# Side-chain changes in a minibinder against SmbP

The target was the metal-binding protein SmbP.

Target sequence: MMKRKVSPKFFVFMLLGWLVMGTAPVHAASIKQIQEQGQAMVRDAEEMVMHGGMGDGRAILHHCAEVSRQAQAILKLLPAGNSQGREAAPHLEEAIKHCKRVEEMGDKVDPGASLNPAIKARAAAREAMKHLAAMKDDGT

Starting binder sequence: DKDYKIELIAIYQMGDLTLYEFLLTDLKTGESNNVFLQQKGDEIIPIAYNVEITEEQIEFMKSLI

Predicted complex (target, then binder):
């Protein structure tokens, strides 16, 4: 019964409809979700420098791991056709790069070695957030 | 005439402790470093990890808070 009810024309149209529907609704919902994740990333970057400024190198390591994880998640969510997303991407990658320097220190992390890359990661996260905050669902 | 610039760029409140973050710029080289004042009550402690800060610079930082 159900196997031969749908013609090849209807099947192809439904596949195209799924692709269009999947990209459009995800774009609108993903922009708000991306902006919220970007705000969380920036909060972790601020706490990283605040605790690091007070001499807590372990806090720098922890928050750098979180900033790196959050920046990577945002990169996966960025819509391909969004100009502000394209502008944010290199700053997200820069934040990840600086945080990986801190993560590579592992047990030897301390403020003297880790604060400069942490501050650079925060700067990159803030710059990324400027672009993420400007994202529109019209692809600009 | 100073050969440096100091800007207050952030204030963090954590209970009875306040952390002030400053950008210190060497005007001859353009090199910048982040330095801090930590305040608890009347006690103010300068904090710098990767740059030396002078007593004059500490006094100037205190004038900005």

None of these binders was made or tested, and all structures and binding effects are computed predictions.

## Design 1: N34R

N34R yielded a binder predicted to grip the target about as firmly as the starting design. On the binder's third strand, N34 rested against target I119. Arginine kept that contact but brought a positive charge near target R122, which may have offset any benefit of the longer side chain. The change was not kept.

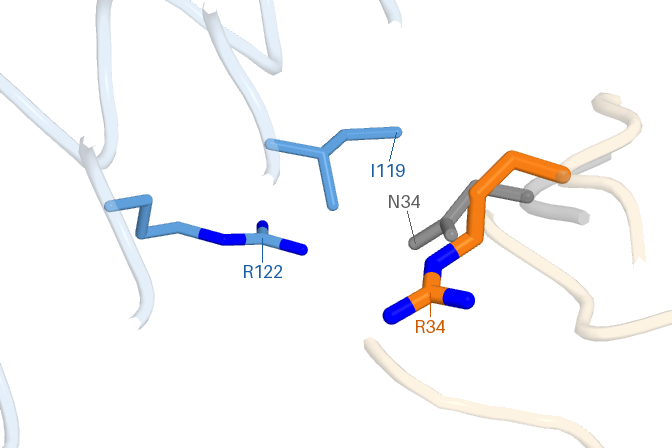
N34R beside target I119 and R122, with the old side chain in gray, the new one in orange and target residues in blue. The close-ups each come from a single predicted structure, whose polar contacts are dashed; the text goes by what most predictions agree on, which may be fewer bonds.

## Design 2: F36M

F36M was flagged as probably binding more loosely than the starting design. Binder F36, also on the third strand, lay against target G53 and L115, whereas the methionine variant could not be placed reliably. Glycine leaves the backbone of a helix exposed, and a flat ring may cover such a surface better than a flexible chain. F36 was retained.

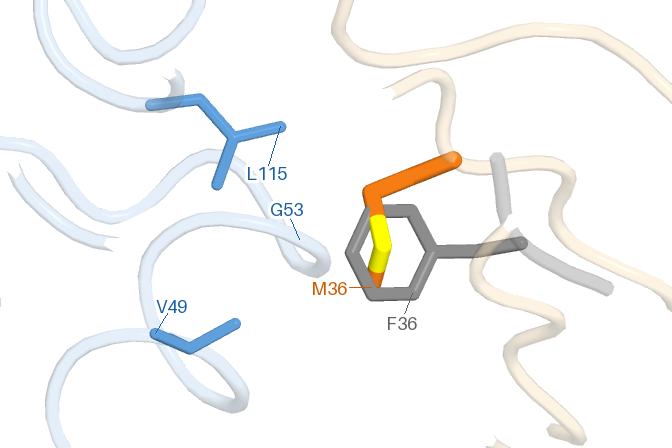
F36M with target V49, G53 and L115.

## Design 3: Y49S

Predicted affinity with Y49S was lower than that of the starting design. From a binder loop, Y49 had hydrogen-bonded to the backbone of target G52, G53 and G55 and packed against G53, P111 and L115. The variant had no dependable bound structure, but serine was probably too short to span this patch. The change was dropped.

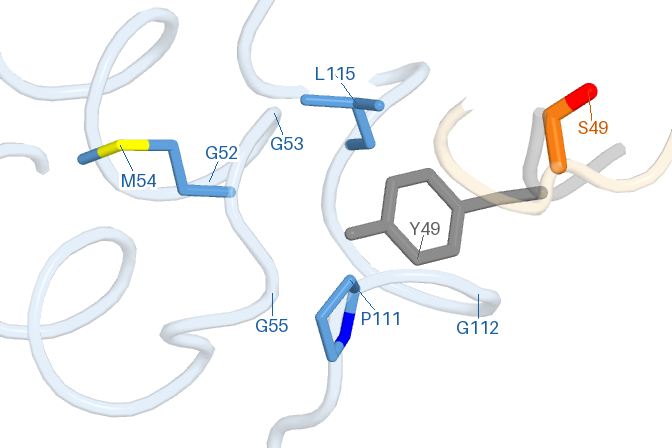
Y49S laid onto the earlier design's pose, with target G52 to G55, P111, G112 and L115.

## Design 4: F36Y

For F36Y, binding was expected to fall far below that of the starting design. The change added only a hydroxyl to the ring that met target G53 and L115, yet left the binding mode uncertain. The hydroxyl may have lacked either room or a hydrogen-bond partner in this largely nonpolar spot. Phenylalanine stayed.

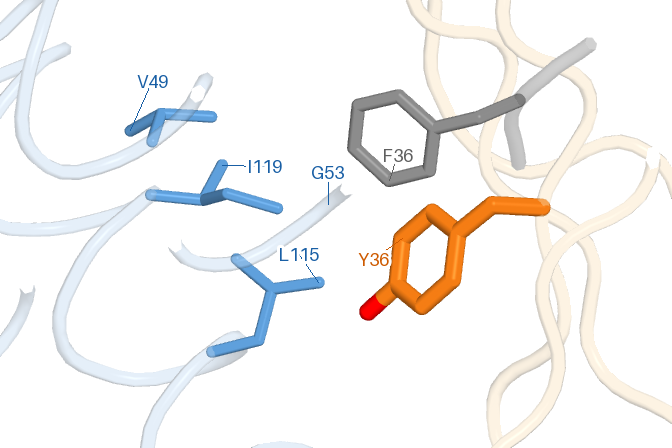
F36Y with target V49, G53, L115 and I119.

## Design 5: N34D

With N34D, the binder was predicted to hold the target less firmly than the starting design did. The neutral amide had touched target I119, and no reliable contacts emerged for aspartate. A charge on so short a side chain may be costly beside isoleucine, whereas arginine could offer its nonpolar stem. N34 was kept.

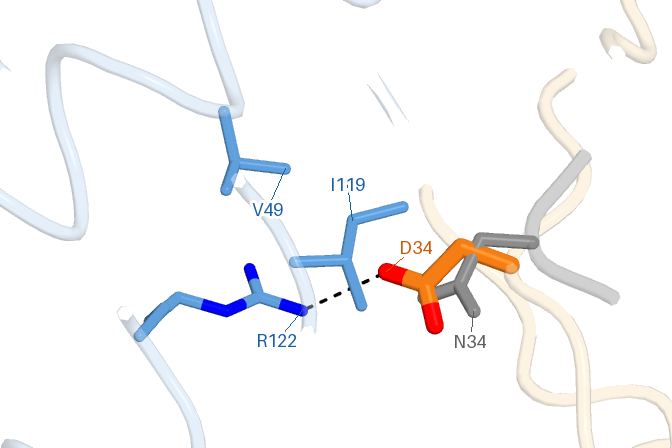
N34D with target V49, I119 and R122.

## Design 6: M14Y

M14Y gave a binder with a weaker predicted grip than the starting design. Binder M14, two positions from Y12 on the first strand, had packed against target M50 and M54. The variant's placement was too uncertain for contacts to explain why tyrosine fared worse in this sequence. The starting design remained the best so far.

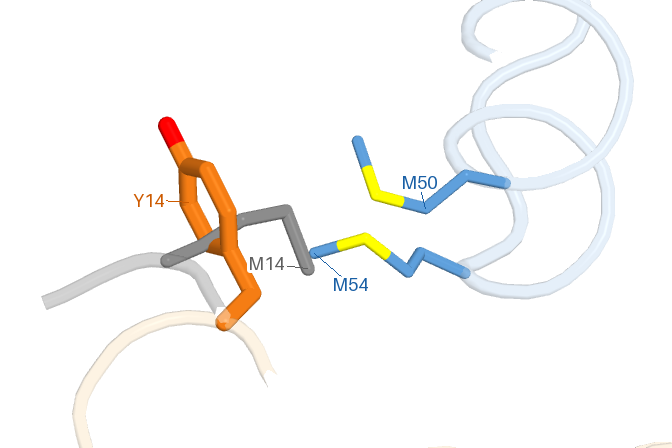
M14Y with target M50 and M54.

## Design 7: Y12F

Y12F was predicted to bind more tightly than the starting design. Binder Y12 had hydrogen-bonded to target E46 and R122 while touching M50. Phenylalanine gave up both bonds and packed against E46 and M50, and binder M14 gained a contact with target H51. The hydroxyl's bonds may not have repaid the cost of stripping water from polar groups. This became the best design so far.

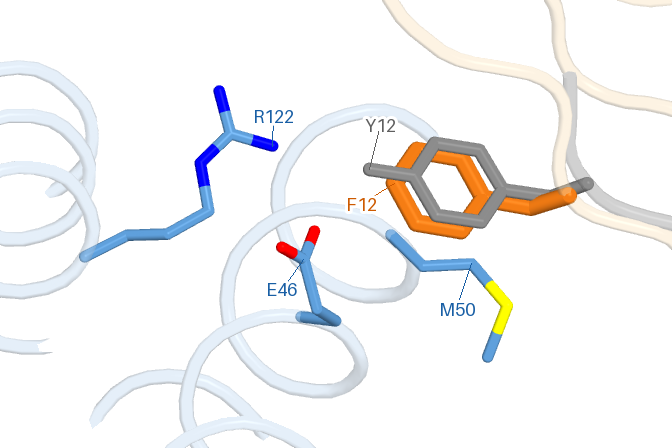
Y12F with target E46, M50 and R122.

## Design 8: F12I

Computed affinity with F12I was severely compromised relative to the best design so far. The ring had covered target E46 and M50, and the isoleucine variant found no convincing position on the target. A shorter, branched side chain probably could not reach the same surface, suggesting that nonpolar character alone was insufficient. F12 stayed.

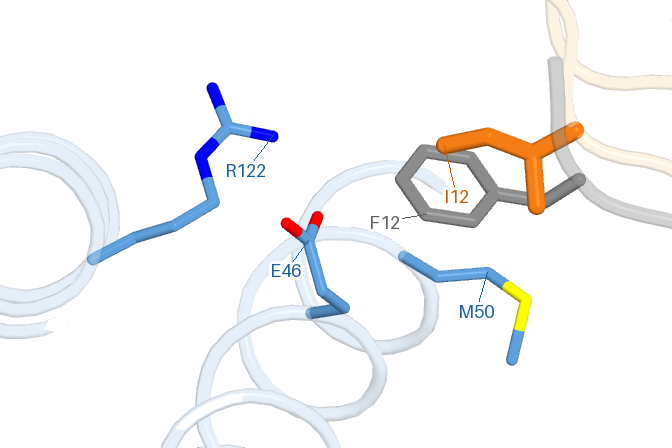
F12I with target E46, M50 and R122.

## Design 9: N50M

For N50M, binding was expected to fall below that of the best design so far. The binder's loop residue N50 only grazed target G112 and N116, and the variant's bound arrangement was unclear. Such light contacts explained little, although a small polar residue may suit this loop better than methionine. The change was discarded.

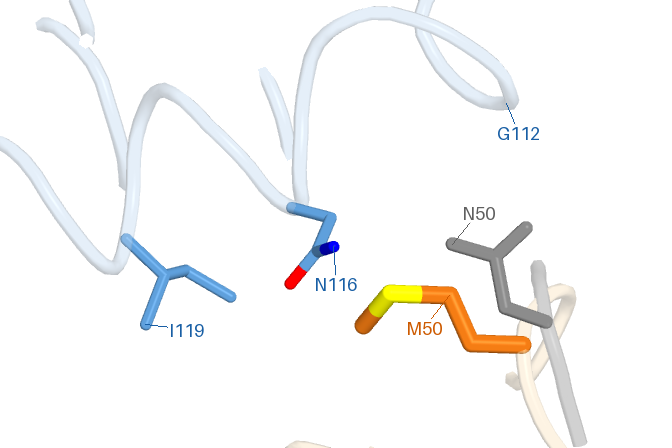
N50M with target G112, N116 and I119.

## Design 10: Y49Q

With Y49Q, the modelled binder held the target far less firmly than the best design so far. Binder Y49 had hydrogen-bonded to the backbone of target G53 and G55 and lain across both, along with P111, G112 and L115. Glutamine could not be positioned with confidence. It can form hydrogen bonds, but presumably lacked the ring's reach and breadth. Y49 was retained.

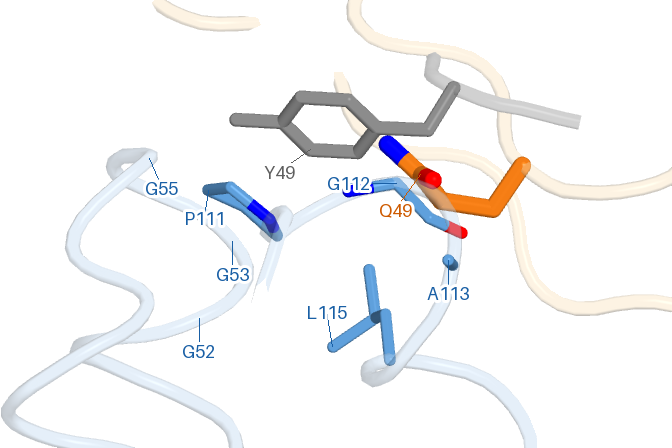
Y49Q with nearby target residues, including G53, G55, P111, G112 and L115.

## Design 11: F36Y

F36Y, now made alongside F12, yielded a binder predicted to grip far less firmly than the best design so far. Binder F36 had contacted target V49, G53 and L115, and tyrosine again gave no trustworthy complex. The change on the first strand apparently did nothing to accommodate a hydroxyl here, and F36 remained.

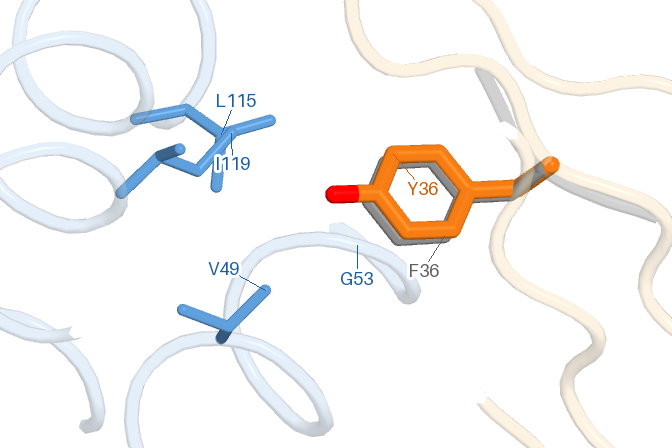
F36Y laid onto the earlier design's pose, with target V49, G53, L115 and I119.

## Design 12: M14Y

M14Y, now made alongside F12, was flagged as probably tighter in predicted binding than the best design so far. Tyrosine met the same target residues as methionine had, M50, H51 and M54, perhaps covering them more fully. This sequence differed from design 6 only at binder position 12, so the predicted value of Y14 depended on its neighbour on the same face of the strand. The contacts did not reveal why. F12 and Y14 were both carried forward.

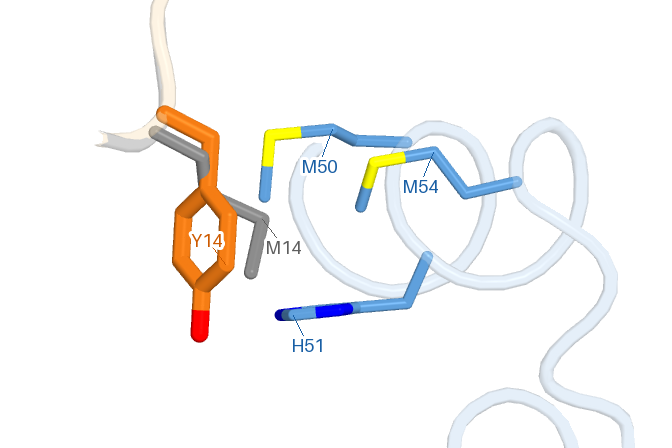
M14Y with target M50, H51 and M54.

## Design 13: F36Y

Predicted affinity for F36Y, added to F12 and Y14, was far below that of the best design so far. Phenylalanine had still sat against target V49, G53 and L115, and the variant again lacked a credible placement. A large loss in three backgrounds pointed to a local intolerance of the hydroxyl. The change was not adopted.

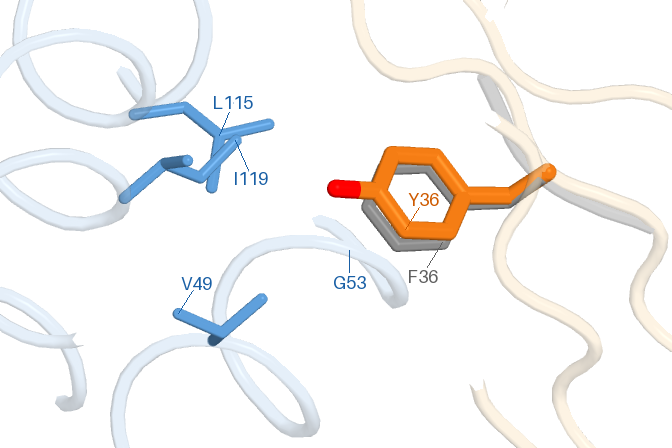
F36Y superimposed on the earlier design's pose, with target V49, G53, L115 and I119.

## Design 14: Y14V

For Y14V, binding was expected to weaken relative to the best design so far. Valine kept the contact with target M50 but no longer reached H51 or M54. Elsewhere, binder Y49 gained a hydrogen bond to the target G52 backbone, and binder N50 exchanged packing against target G112 for a hydrogen bond to N116. These bonds apparently did not make up for the lost coverage, and Y14 stayed.

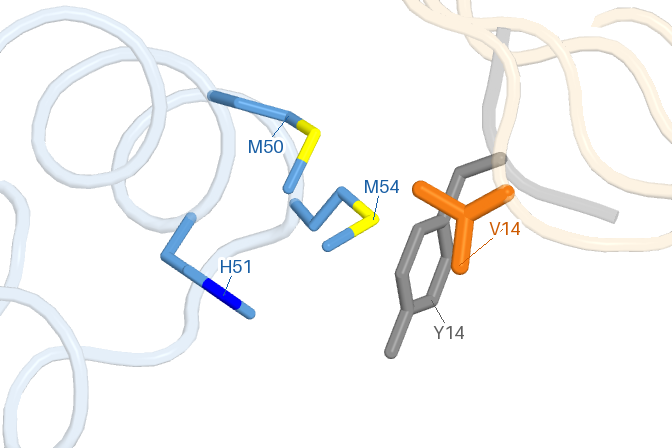
Y14V with target M50, H51 and M54.

## Design 15: I47K

With I47K, the binder was predicted to hold the target far more firmly than the best design so far. On the binder's fourth strand, I47 had merely brushed target G53. Lysine packed against target M54 and hydrogen-bonded to its backbone, plausibly because its long stem could deliver an amino group to a free carbonyl at the helix end. Binder Y49 also traded packing against target G112 for G55, and binder N50 gained a hydrogen bond to target N116. K47 was carried forward.

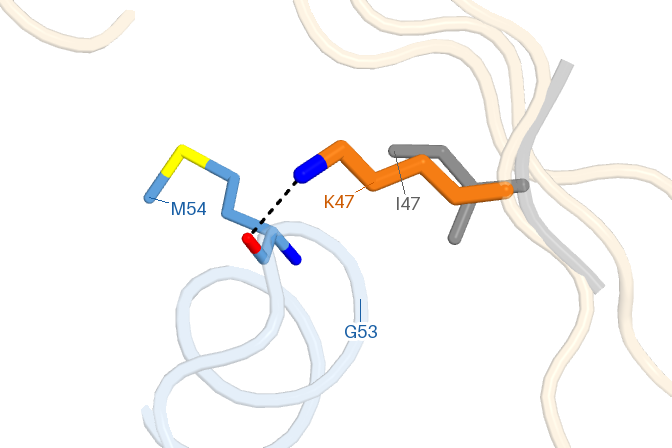
I47K with target G53 and M54.

## Design 16: E21I

E21I produced a binder with a much weaker predicted grip than the best design so far. Binder E21, on the second strand, had formed a salt bridge with target R122. Isoleucine cannot pair with that charge, which probably accounted for the loss, although the variant's own contacts were unresolved. E21 was kept.

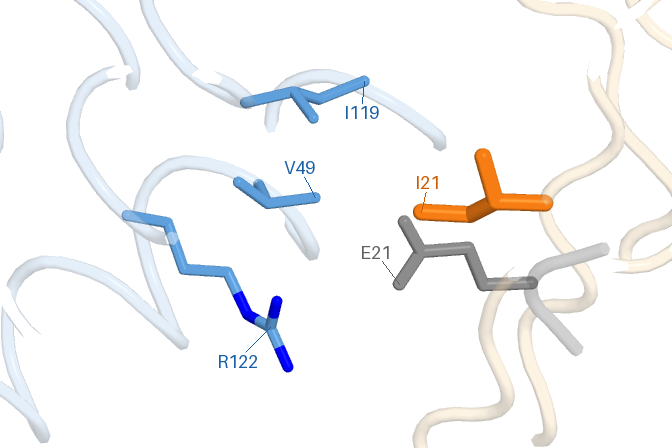
E21I with target V49, I119 and R122.

## Design 17: Y49S

Y49S, now made alongside F12, Y14 and K47, was predicted to bind far more loosely than the best design so far. Tyrosine had hydrogen-bonded to the backbone of target G53 and G55 and packed against both, as well as P111 and L115. Serine made only glancing contact with target G112, apparently too little to anchor the loop. Y49 was retained.

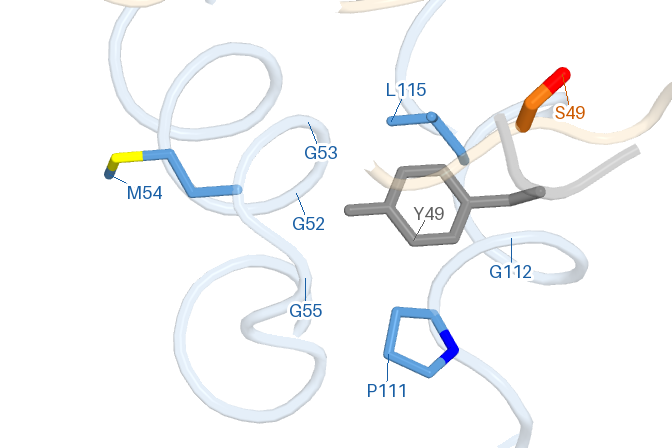
Y49S with target G52 to G55, P111, G112 and L115.

## Final design and interface preferences

The best design overall was design 15, carrying Y12F, M14Y and I47K. Its interface was modelled with confidence, and its predicted binding was far stronger than that of the starting design.

Final binder sequence: DKDYKIELIAIFQYGDLTLYEFLLTDLKTGESNNVFLQQKGDEIIPKAYNVEITEEQIEFMKSLI

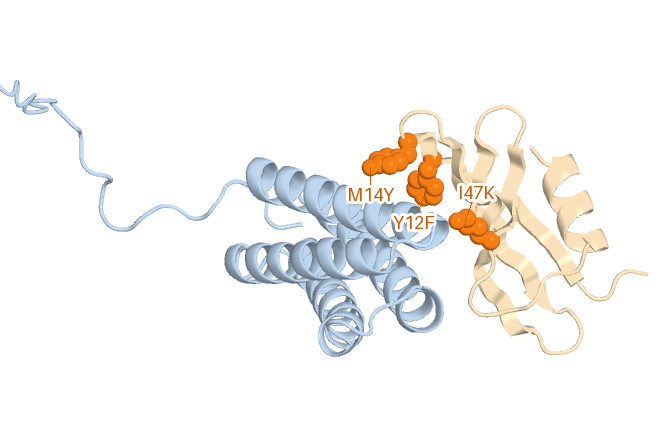
The final complex, with the target in pale blue, the binder in pale orange and side chains that differ from the start as orange spheres.

The predictions favored aromatic coverage of the target's helical surface. Binder F12 and Y14 covered target E46, M50, H51 and M54, beside the unvaried binder L19, and Y14 helped only with F12 present. Binder position 36 favored phenylalanine against target V49, G53 and L115, while position 49 favored tyrosine, which combined packing with hydrogen bonds to the target G53 and G55 backbone. The preferred charged residues were binder K47, reaching the target M54 backbone, and binder E21, paired with target R122.

Within the binder, the predictions argued against replacing the rings at positions 12, 14, 36 and 49 with smaller side chains, placing a ring hydroxyl at 12 or 36, or exchanging E21 for isoleucine. Asparagine remained suitable at 34 and 50, where aspartate and methionine, respectively, weakened predicted binding.